# Side-chain changes in a nanobody against endoplasmic reticulum resident protein 27

The starting design was a 114-residue nanobody (VHH), modelled against endoplasmic reticulum resident protein 27 from Sauria. Everything said here about structure and binding comes from computed predictions, not measurements.

Target sequence: MRSSILWGFYVMFFVGYAEEVSTSEGTVKGPRKPVLLEDVAATEAFINAAEVVVVGFFKDSERPEVSEFLIMVQNIPEVPFAIANGSQVLSHYNVTRNTISLFRMVDNKRQDVEIEDIKGLDANKLSRFVRANELRWVTEYNPMTAVGLFDSVVETHLLLLTNKSSPMHTEMMNKYREAAKLFQGKLLFILVDILAKGNDRVMSYFHLKKSQLPALAAYHTPDEEQEVLSLDDISVEIIKEFCDGFLQKLQAKEKLKTEDKVLKEEL

Starting nanobody: QVQLQESGGGLVQAGGSLRLSCAASGSIGPIDTMGWYRQAPGKQREFVAISFEEGTIYAGSVKGRFTISRDNAKNTVYLQMNSLEPEDTAVYYCNVIDGIRRYWGQGTQVTVSA

Structure prediction before any mutation:
Amino acid sequence: MRSSILWGFYVMFFVGYAEEVSTSEGTVKGPRKPVLLEDVAATEAFINAAEVVVVGFFKDSERPEVSEFLIMVQNIPEVPFAIANGSQVLSHYNVTRNTISLFRMVDNKRQDVEIEDIKGLDANKLSRFVRANELRWVTEYNPMTAVGLFDSVVETHLLLLTNKSSPMHTEMMNKYREAAKLFQGKLLFILVDILAKGNDRVMSYFHLKKSQLPALAAYHTPDEEQEVLSLDDISVEIIKEFCDGFLQKLQAKEKLKTEDKVLKEEL
Amino acid sequence: QVQLQESGGGLVQAGGSLRLSCAASGSIGPIDTMGWYRQAPGKQREFVAISFEEGTIYAGSVKGRFTISRDNAKNTVYLQMNSLEPEDTAVYYCNVIDGIRRYWGQGTQVTVSA
């Protein structure tokens, strides 16, 4: 029904302040501006257009905290940002106070912070909120992203342990990212760069040696079930079969536990 | 295998202060991430604060009242809780992420009376 072309045109018309468009490089740019969202349909389209987006839902755009949001927009160019302030939009999203919301496709999650309650709020604190909750189709493991990875409702993790400097890394990532989309809401796909500070210990947790990398490790956080697969070649099909097999193992184990519990309670 | 020991909970009047601590042992190196979650009766466990190398993150409901800090030499994280409200009543859990594994303490009760 609604198209991104129509909303893009409408938004550009209302964003009348000077913004110079560059086709490649060498063009002077003005400050980056968030997209202005005027209704629920535009807001839903924006949320569904990228794997991570951030929306400022502002009842009172004159509050000084909104200025800190705008500063944060400059610091995170890889995330689409928008502002919505219409009463119907705010009501639809259950917003009663100025709120910054992060939306992500990988687990269909909305993460909120109500910015009027935060003493000493600045753009750096908002940026940390975004960084900690920025889960993508493939999320690189580090101490900041670990917060979001373990707070997700998706309790099954797939880790790719590899050297990011490998000449095959880009091709591997393309296939890994493609496979991740098949498991939206079922597994979180994680990249572990074994050369990053402290990440080599992940090999020890899975009893892997450098000679076995690149490798996949599936991990179910509540019961620590795991499986590993050393990769000679990577394909979307190999990844899918490994993930399907692990998920089936978890499902079978859960059914047995439920049947066992019911029988014991009846005795 | 990381073991966590919380302390510092108890009963306090509204407006009062408590300091929680959590010592981690059994880690093979510096712990990446140390933090606090809480669970009130009948509610889901919720995030409170986390400390990592680049900084700290707080839940909105506690920001400005609670301060997380850590002593890396002792692998110990602290939560200074000021201006406590009855709504802060919960079991507070230490949480550690070390590599791809998450560890929980057994919890310490904080009760804030009106």

Numbering is sequential along each chain rather than by an antibody scheme.

The nanobody sat against a largely helical surface. In CDR3, I100 nestled among target L159, V202, Y205 and F206, while D98, R101 and R102 formed salt bridges with target R201, E224 and D151, respectively. CDR1 also reached target R201, and CDR2 lay against target M144 and V147. Framework Y37 hydrogen-bonded to target D151.

Each design below was built from the best one up to that point, called the template, and compared with it. All changes were in the nanobody.

## E53->T and I100->M

E53 in CDR2 had no lasting contact with the target, whereas I100 in CDR3 touched target L159, V202, Y205 and F206. Predicted binding was essentially unchanged, and the template stayed.

T53 made no steady contact either. M100 kept target L159 and V202, trading Y205 and F206 for Y141. One hydrophobic side chain may simply have substituted for another, although opposing effects of the two changes could have cancelled.

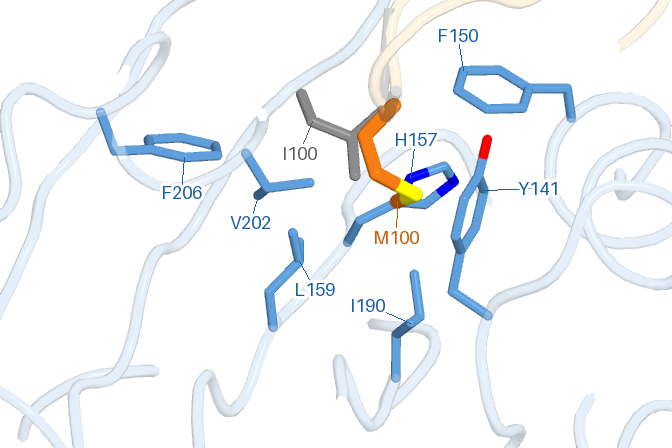
I100->M beside target Y141, F150, L159, V202 and F206, with the old side chain gray, the new one orange and target residues blue. Here and below, any dashes link polar atoms that lie close in one sampled model; the discussion ignores those that don't recur across predictions.

## I28->D

I28 in CDR1 made no consistent contact with the target. With aspartate there, predicted affinity rose, and this design became the template.

D28 only grazed target R201, and nanobody D32 lost its salt bridge to that arginine, so the contacts did not explain the gain. A negative charge may have suited the arginine's surroundings better than a hydrocarbon side chain did.

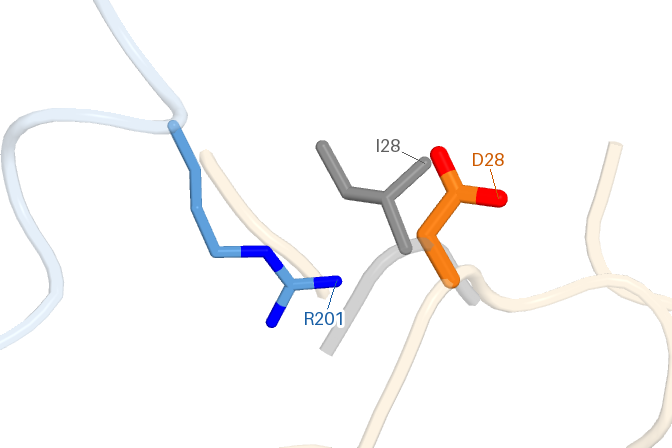
I28->D near target R201.

## G29->H and G99->A

G29 in CDR1 brushed target R201, and G99 in CDR3 made a backbone hydrogen bond to target Y141. The modelled interface improved, and both changes were carried forward.

H29 lay against target R201 and hydrogen-bonded to it, while A99 touched target R201 and V202. Nanobody I100 took over the backbone bond to Y141, and D32 recovered its salt bridge. In exchange, the nanobody's P30, I50 and I100 lost contacts with target R201, V147 and Y205, respectively. Adding side chains where glycine had none plausibly gave a closer fit around R201, but neither change could be credited alone.

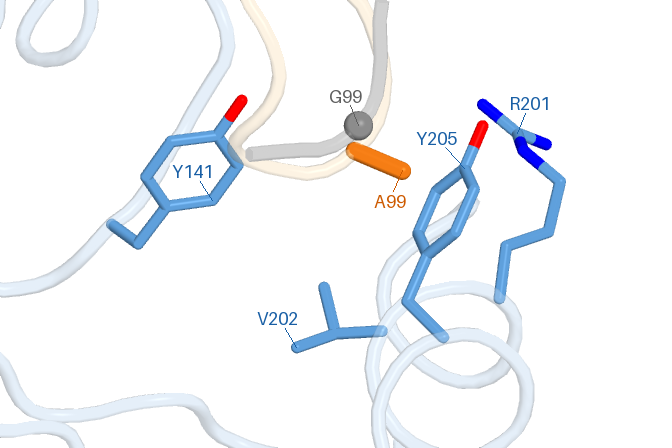
G99->A among target Y141, R201, V202 and Y205.

## I97->S and A99->Y

Both positions lay in CDR3, with I97 resting on target A146 and F150, and A99 on target R201 and V202. Predicted binding was far weaker, so the template was kept.

The variant had no reliable placement on the target, leaving no new contacts to interpret. Serine may have given up useful hydrophobic surface, tyrosine may have been too large for the space around alanine, or both.

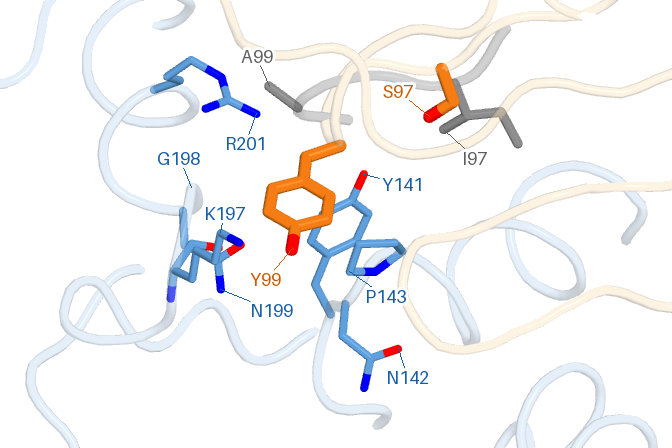
A99->Y and I97->S laid onto the template's pose, near target Y141, P143, K197 and R201.

## H29->A and A99->G

H29 hydrogen-bonded to target R201 and lay along it, and A99 touched target R201 and V202. Together, the replacements were predicted to impair binding, and neither was retained.

A29 made only glancing contact with R201. G99 reclaimed the backbone bond to target Y141 from I100, which gained contacts with target Y205 and Y219. Those additions apparently did not make up for the thinner coverage of R201. This supported the value of H29 and A99 as a pair, without separating them.

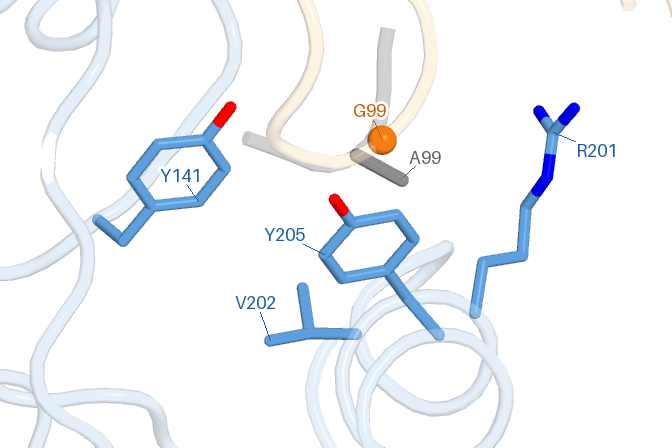
A99->G with target Y141, R201, V202 and Y205.

## T33->N

T33 in CDR1 hydrogen-bonded to the backbone of target P143. With asparagine, predicted affinity held about level, and the template kept its threonine.

N33 made the same bond and also leaned on the proline, while nanobody I50 regained target V147. Either small polar side chain seemed able to serve this backbone site.

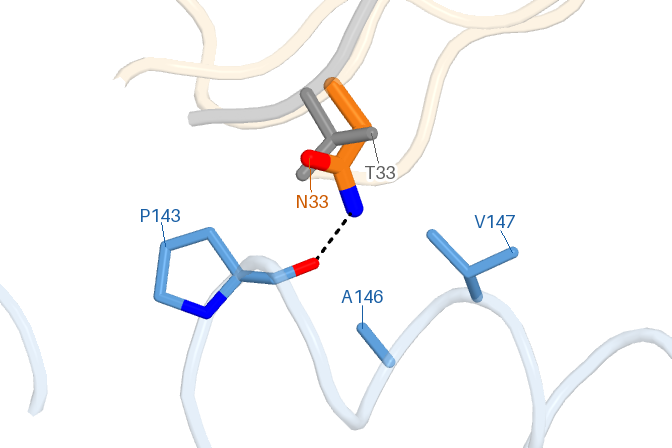
T33->N beside target P143, A146 and V147.

## D98->Q and R101->M

In CDR3, D98 formed a salt bridge with target R201. R101 formed another with target E224 and also rested against Y205. The modelled interface deteriorated sharply, and the template remained in place.

The nanobody shifted on the target. Q98 was left skimming R201, and M101 settled against target Y205, F206 and Y219. Both replacements were neutral, so two charge pairs disappeared at once, and the added hydrophobic contact apparently could not compensate. Which loss mattered more was unresolved.

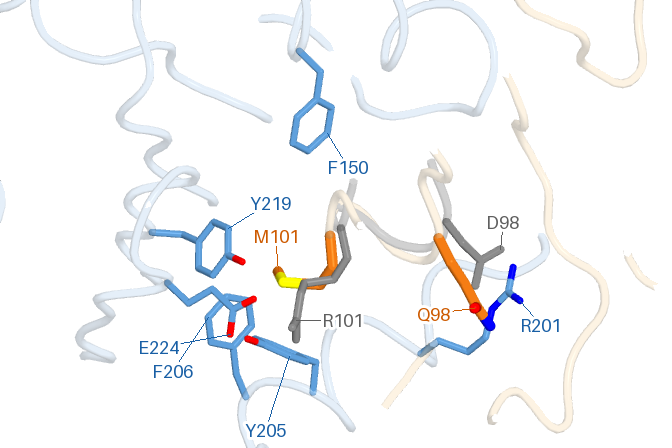
R101->M and D98->Q near target R201, Y205, F206, Y219 and E224.

## E53->I

By this stage, E53 in CDR2 formed a salt bridge with target K197. Isoleucine was predicted to boost binding, and this design became the template.

I53 had no steady target contact of its own. Nearby, nanobody I50 and F52 both gained target V147, and I100 regained target Y205, while D32 and D98 lost their salt bridges to target R201. The benefit was probably indirect, perhaps from CDR2 seating better on the hydrophobic helix. Giving up three salt bridges with a predicted gain suggested that these particular pairs were dispensable.

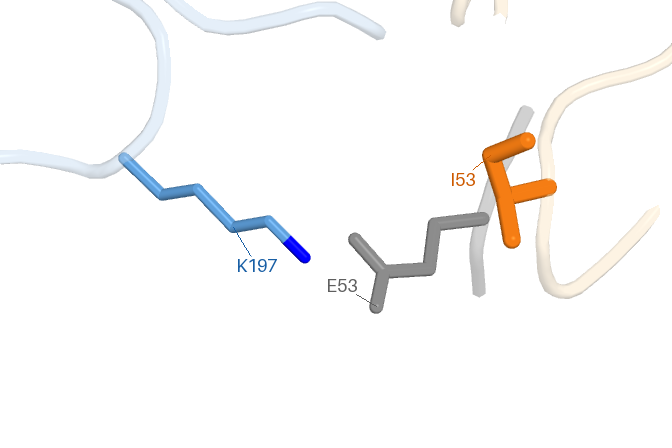
E53->I near target K197.

## A99->P and R101->Y

A99 touched target R201, while R101 lay against target Y205 and paired with E224. Predicted affinity fell, and both changes were dropped.

P99 touched target R201 and V202 and took the backbone bond to Y141 away from I100. Y101 contacted both Y205 and E224 but had no charge to form the salt bridge. Both designs that replaced R101 thus had weaker predicted binding, which pointed toward that charge pair. Each carried a second change, however, and here proline may also have constrained the loop.

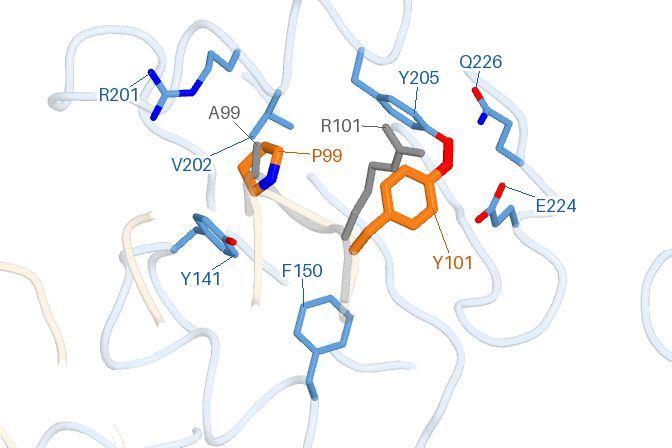
R101->Y and A99->P with target Y141, R201, V202, Y205 and E224.

## G55->T

G55 in CDR2 made only slight contact with target R128. Threonine was predicted to diminish binding greatly and was not kept.

T55 pressed against target R128 and M144, but nanobody Y37 lost its close fit against target D151, and I100 lost target Y205. A branched side chain may have nudged the nanobody out of position, or the loop may have needed a backbone shape that glycine adopts more easily.

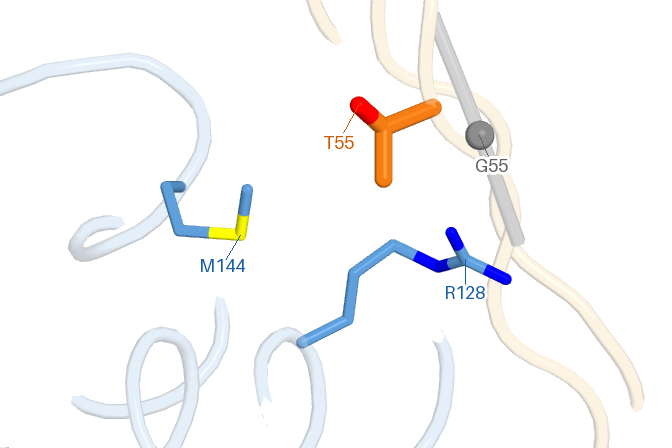
G55->T next to target R128 and M144.

## F52->Y and A99->V

F52 in CDR2 covered target P143, M144 and V147, and A99 in CDR3 touched target R201. Predicted binding became much weaker, leaving the template as it was.

Y52 kept P143 and M144 but lost V147, which nanobody I97 picked up. V99 touched target R201 and V202 and made the backbone bond to Y141, while I100 lost its hold on Y141 and L159. The tyrosine hydroxyl may have suited the nonpolar patch poorly, and valine may have displaced its neighbor. Either could have accounted for the drop.

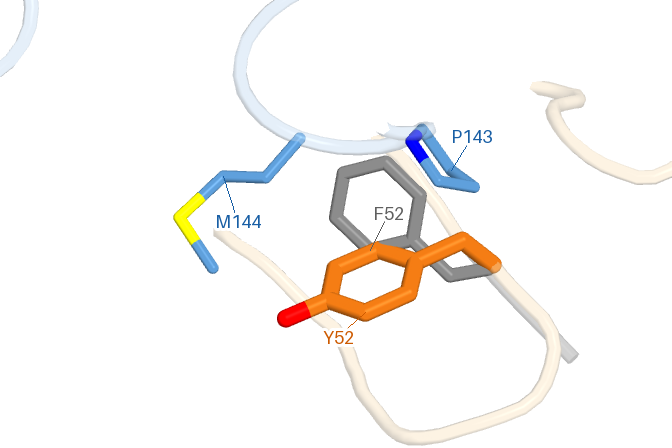
F52->Y with target P143 and M144, the earlier nanobody laid onto the new pose.

## T33->N and F52->W

T33 hydrogen-bonded to the backbone of target P143, and F52 rested on target P143, M144 and V147. The modelled interface improved, and both changes entered the template.

N33 preserved the backbone bond. W52 kept all of phenylalanine's partners, reached target R128 and A132, and added its own hydrogen bond to the P143 backbone. Tryptophan offers both a broader ring system and an NH donor. Since T33->N alone had made little difference in an earlier template, W52 was the likelier source of the gain.

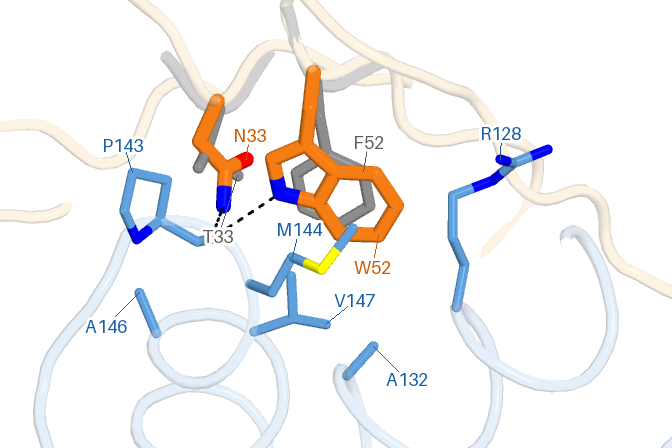
F52->W and T33->N among target R128, A132, P143, M144 and V147.

## W52->Y

W52 spanned target R128, A132, P143, M144 and V147 and hydrogen-bonded to the P143 backbone. With tyrosine, predicted affinity fell steeply, so tryptophan stayed.

Y52 retained only M144. Nanobody Y37 lost its contacts with target D151, and T56 lost its backbone bond to target R128. New CDR3 contacts, including a restored salt bridge from D98 to target R201, did not offset this. Aromatic character alone seemed insufficient, probably because tyrosine covered less of the patch and carried its hydrogen-bond donor in a different place.

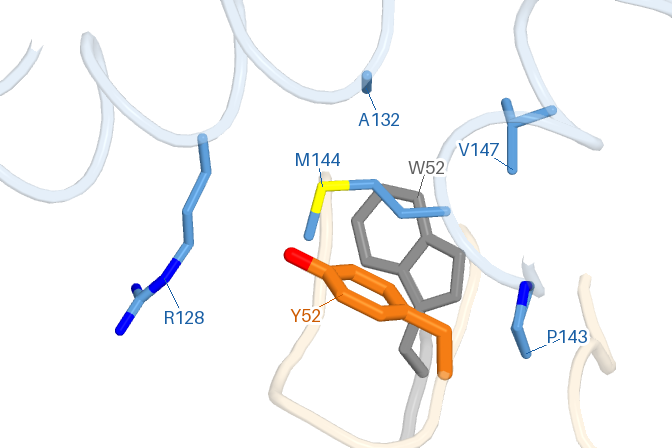
W52->Y with target R128, A132, P143, M144 and V147.

## I57->D

I57 in CDR2 lay against target R128. Aspartate made the modelled interface deteriorate severely, and the template was retained.

D57 formed no steady contact, and neighboring T56 lost its backbone bond to R128. Opposite charges did not guarantee a salt bridge. Isoleucine had probably been using the arginine's hydrocarbon stem, a role that a short, charged side chain could not fill.

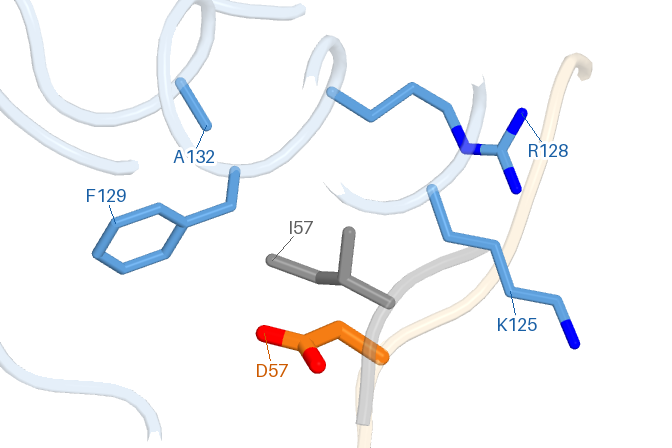
I57->D near target K125, R128, F129 and A132.

## The best design and what the target favors

The best design was the one made by T33->N and F52->W, which also carried I28->D, G29->H, E53->I and G99->A. Its predicted binding was far stronger than that of the start, and its interface was modelled with confidence.

Final nanobody: QVQLQESGGGLVQAGGSLRLSCAASGSDHPIDNMGWYRQAPGKQREFVAISWIEGTIYAGSVKGRFTISRDNAKNTVYLQMNSLEPEDTAVYYCNVIDAIRRYWGQGTQVTVSA

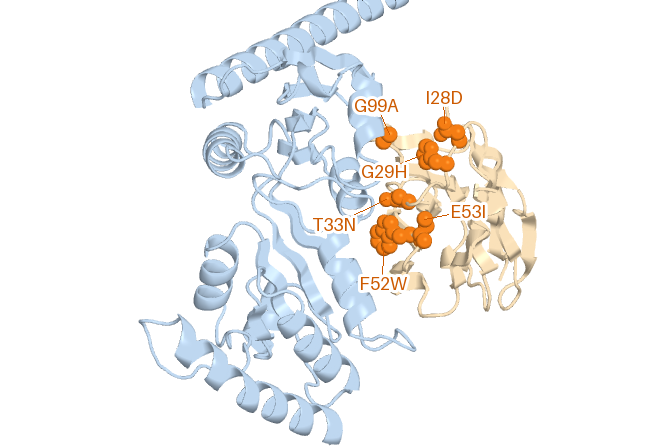
The whole final complex, with the target pale blue, the nanobody pale orange and side chains that differ from the start as orange spheres.

In CDR2, the predictions favored tryptophan at 52 over the target patch around P143, M144 and V147, with glycine at 55 and isoleucine at 57 beside target R128. Isoleucine was preferred to glutamate at 53, though it made no steady contact. In CDR1, they favored aspartate at 28 and, together with the small A99 in CDR3, histidine at 29 against target R201. Position 33 accepted threonine or asparagine for its bond to the P143 backbone.

CDR3 carried the rest of the interface through hydrophobic side chains at 97 and 100, against target F150 and the surface formed by L159, V202 and F206, and through R101 pairing with target E224. Nanobody R102 and Y37 held target D151, but neither was varied.

The predictions argued most clearly against tyrosine at 52, threonine at 55 and aspartate at 57. They also disfavored residues larger than alanine at 99, serine at 97 and uncharged replacements for R101, although these were only tested alongside other changes.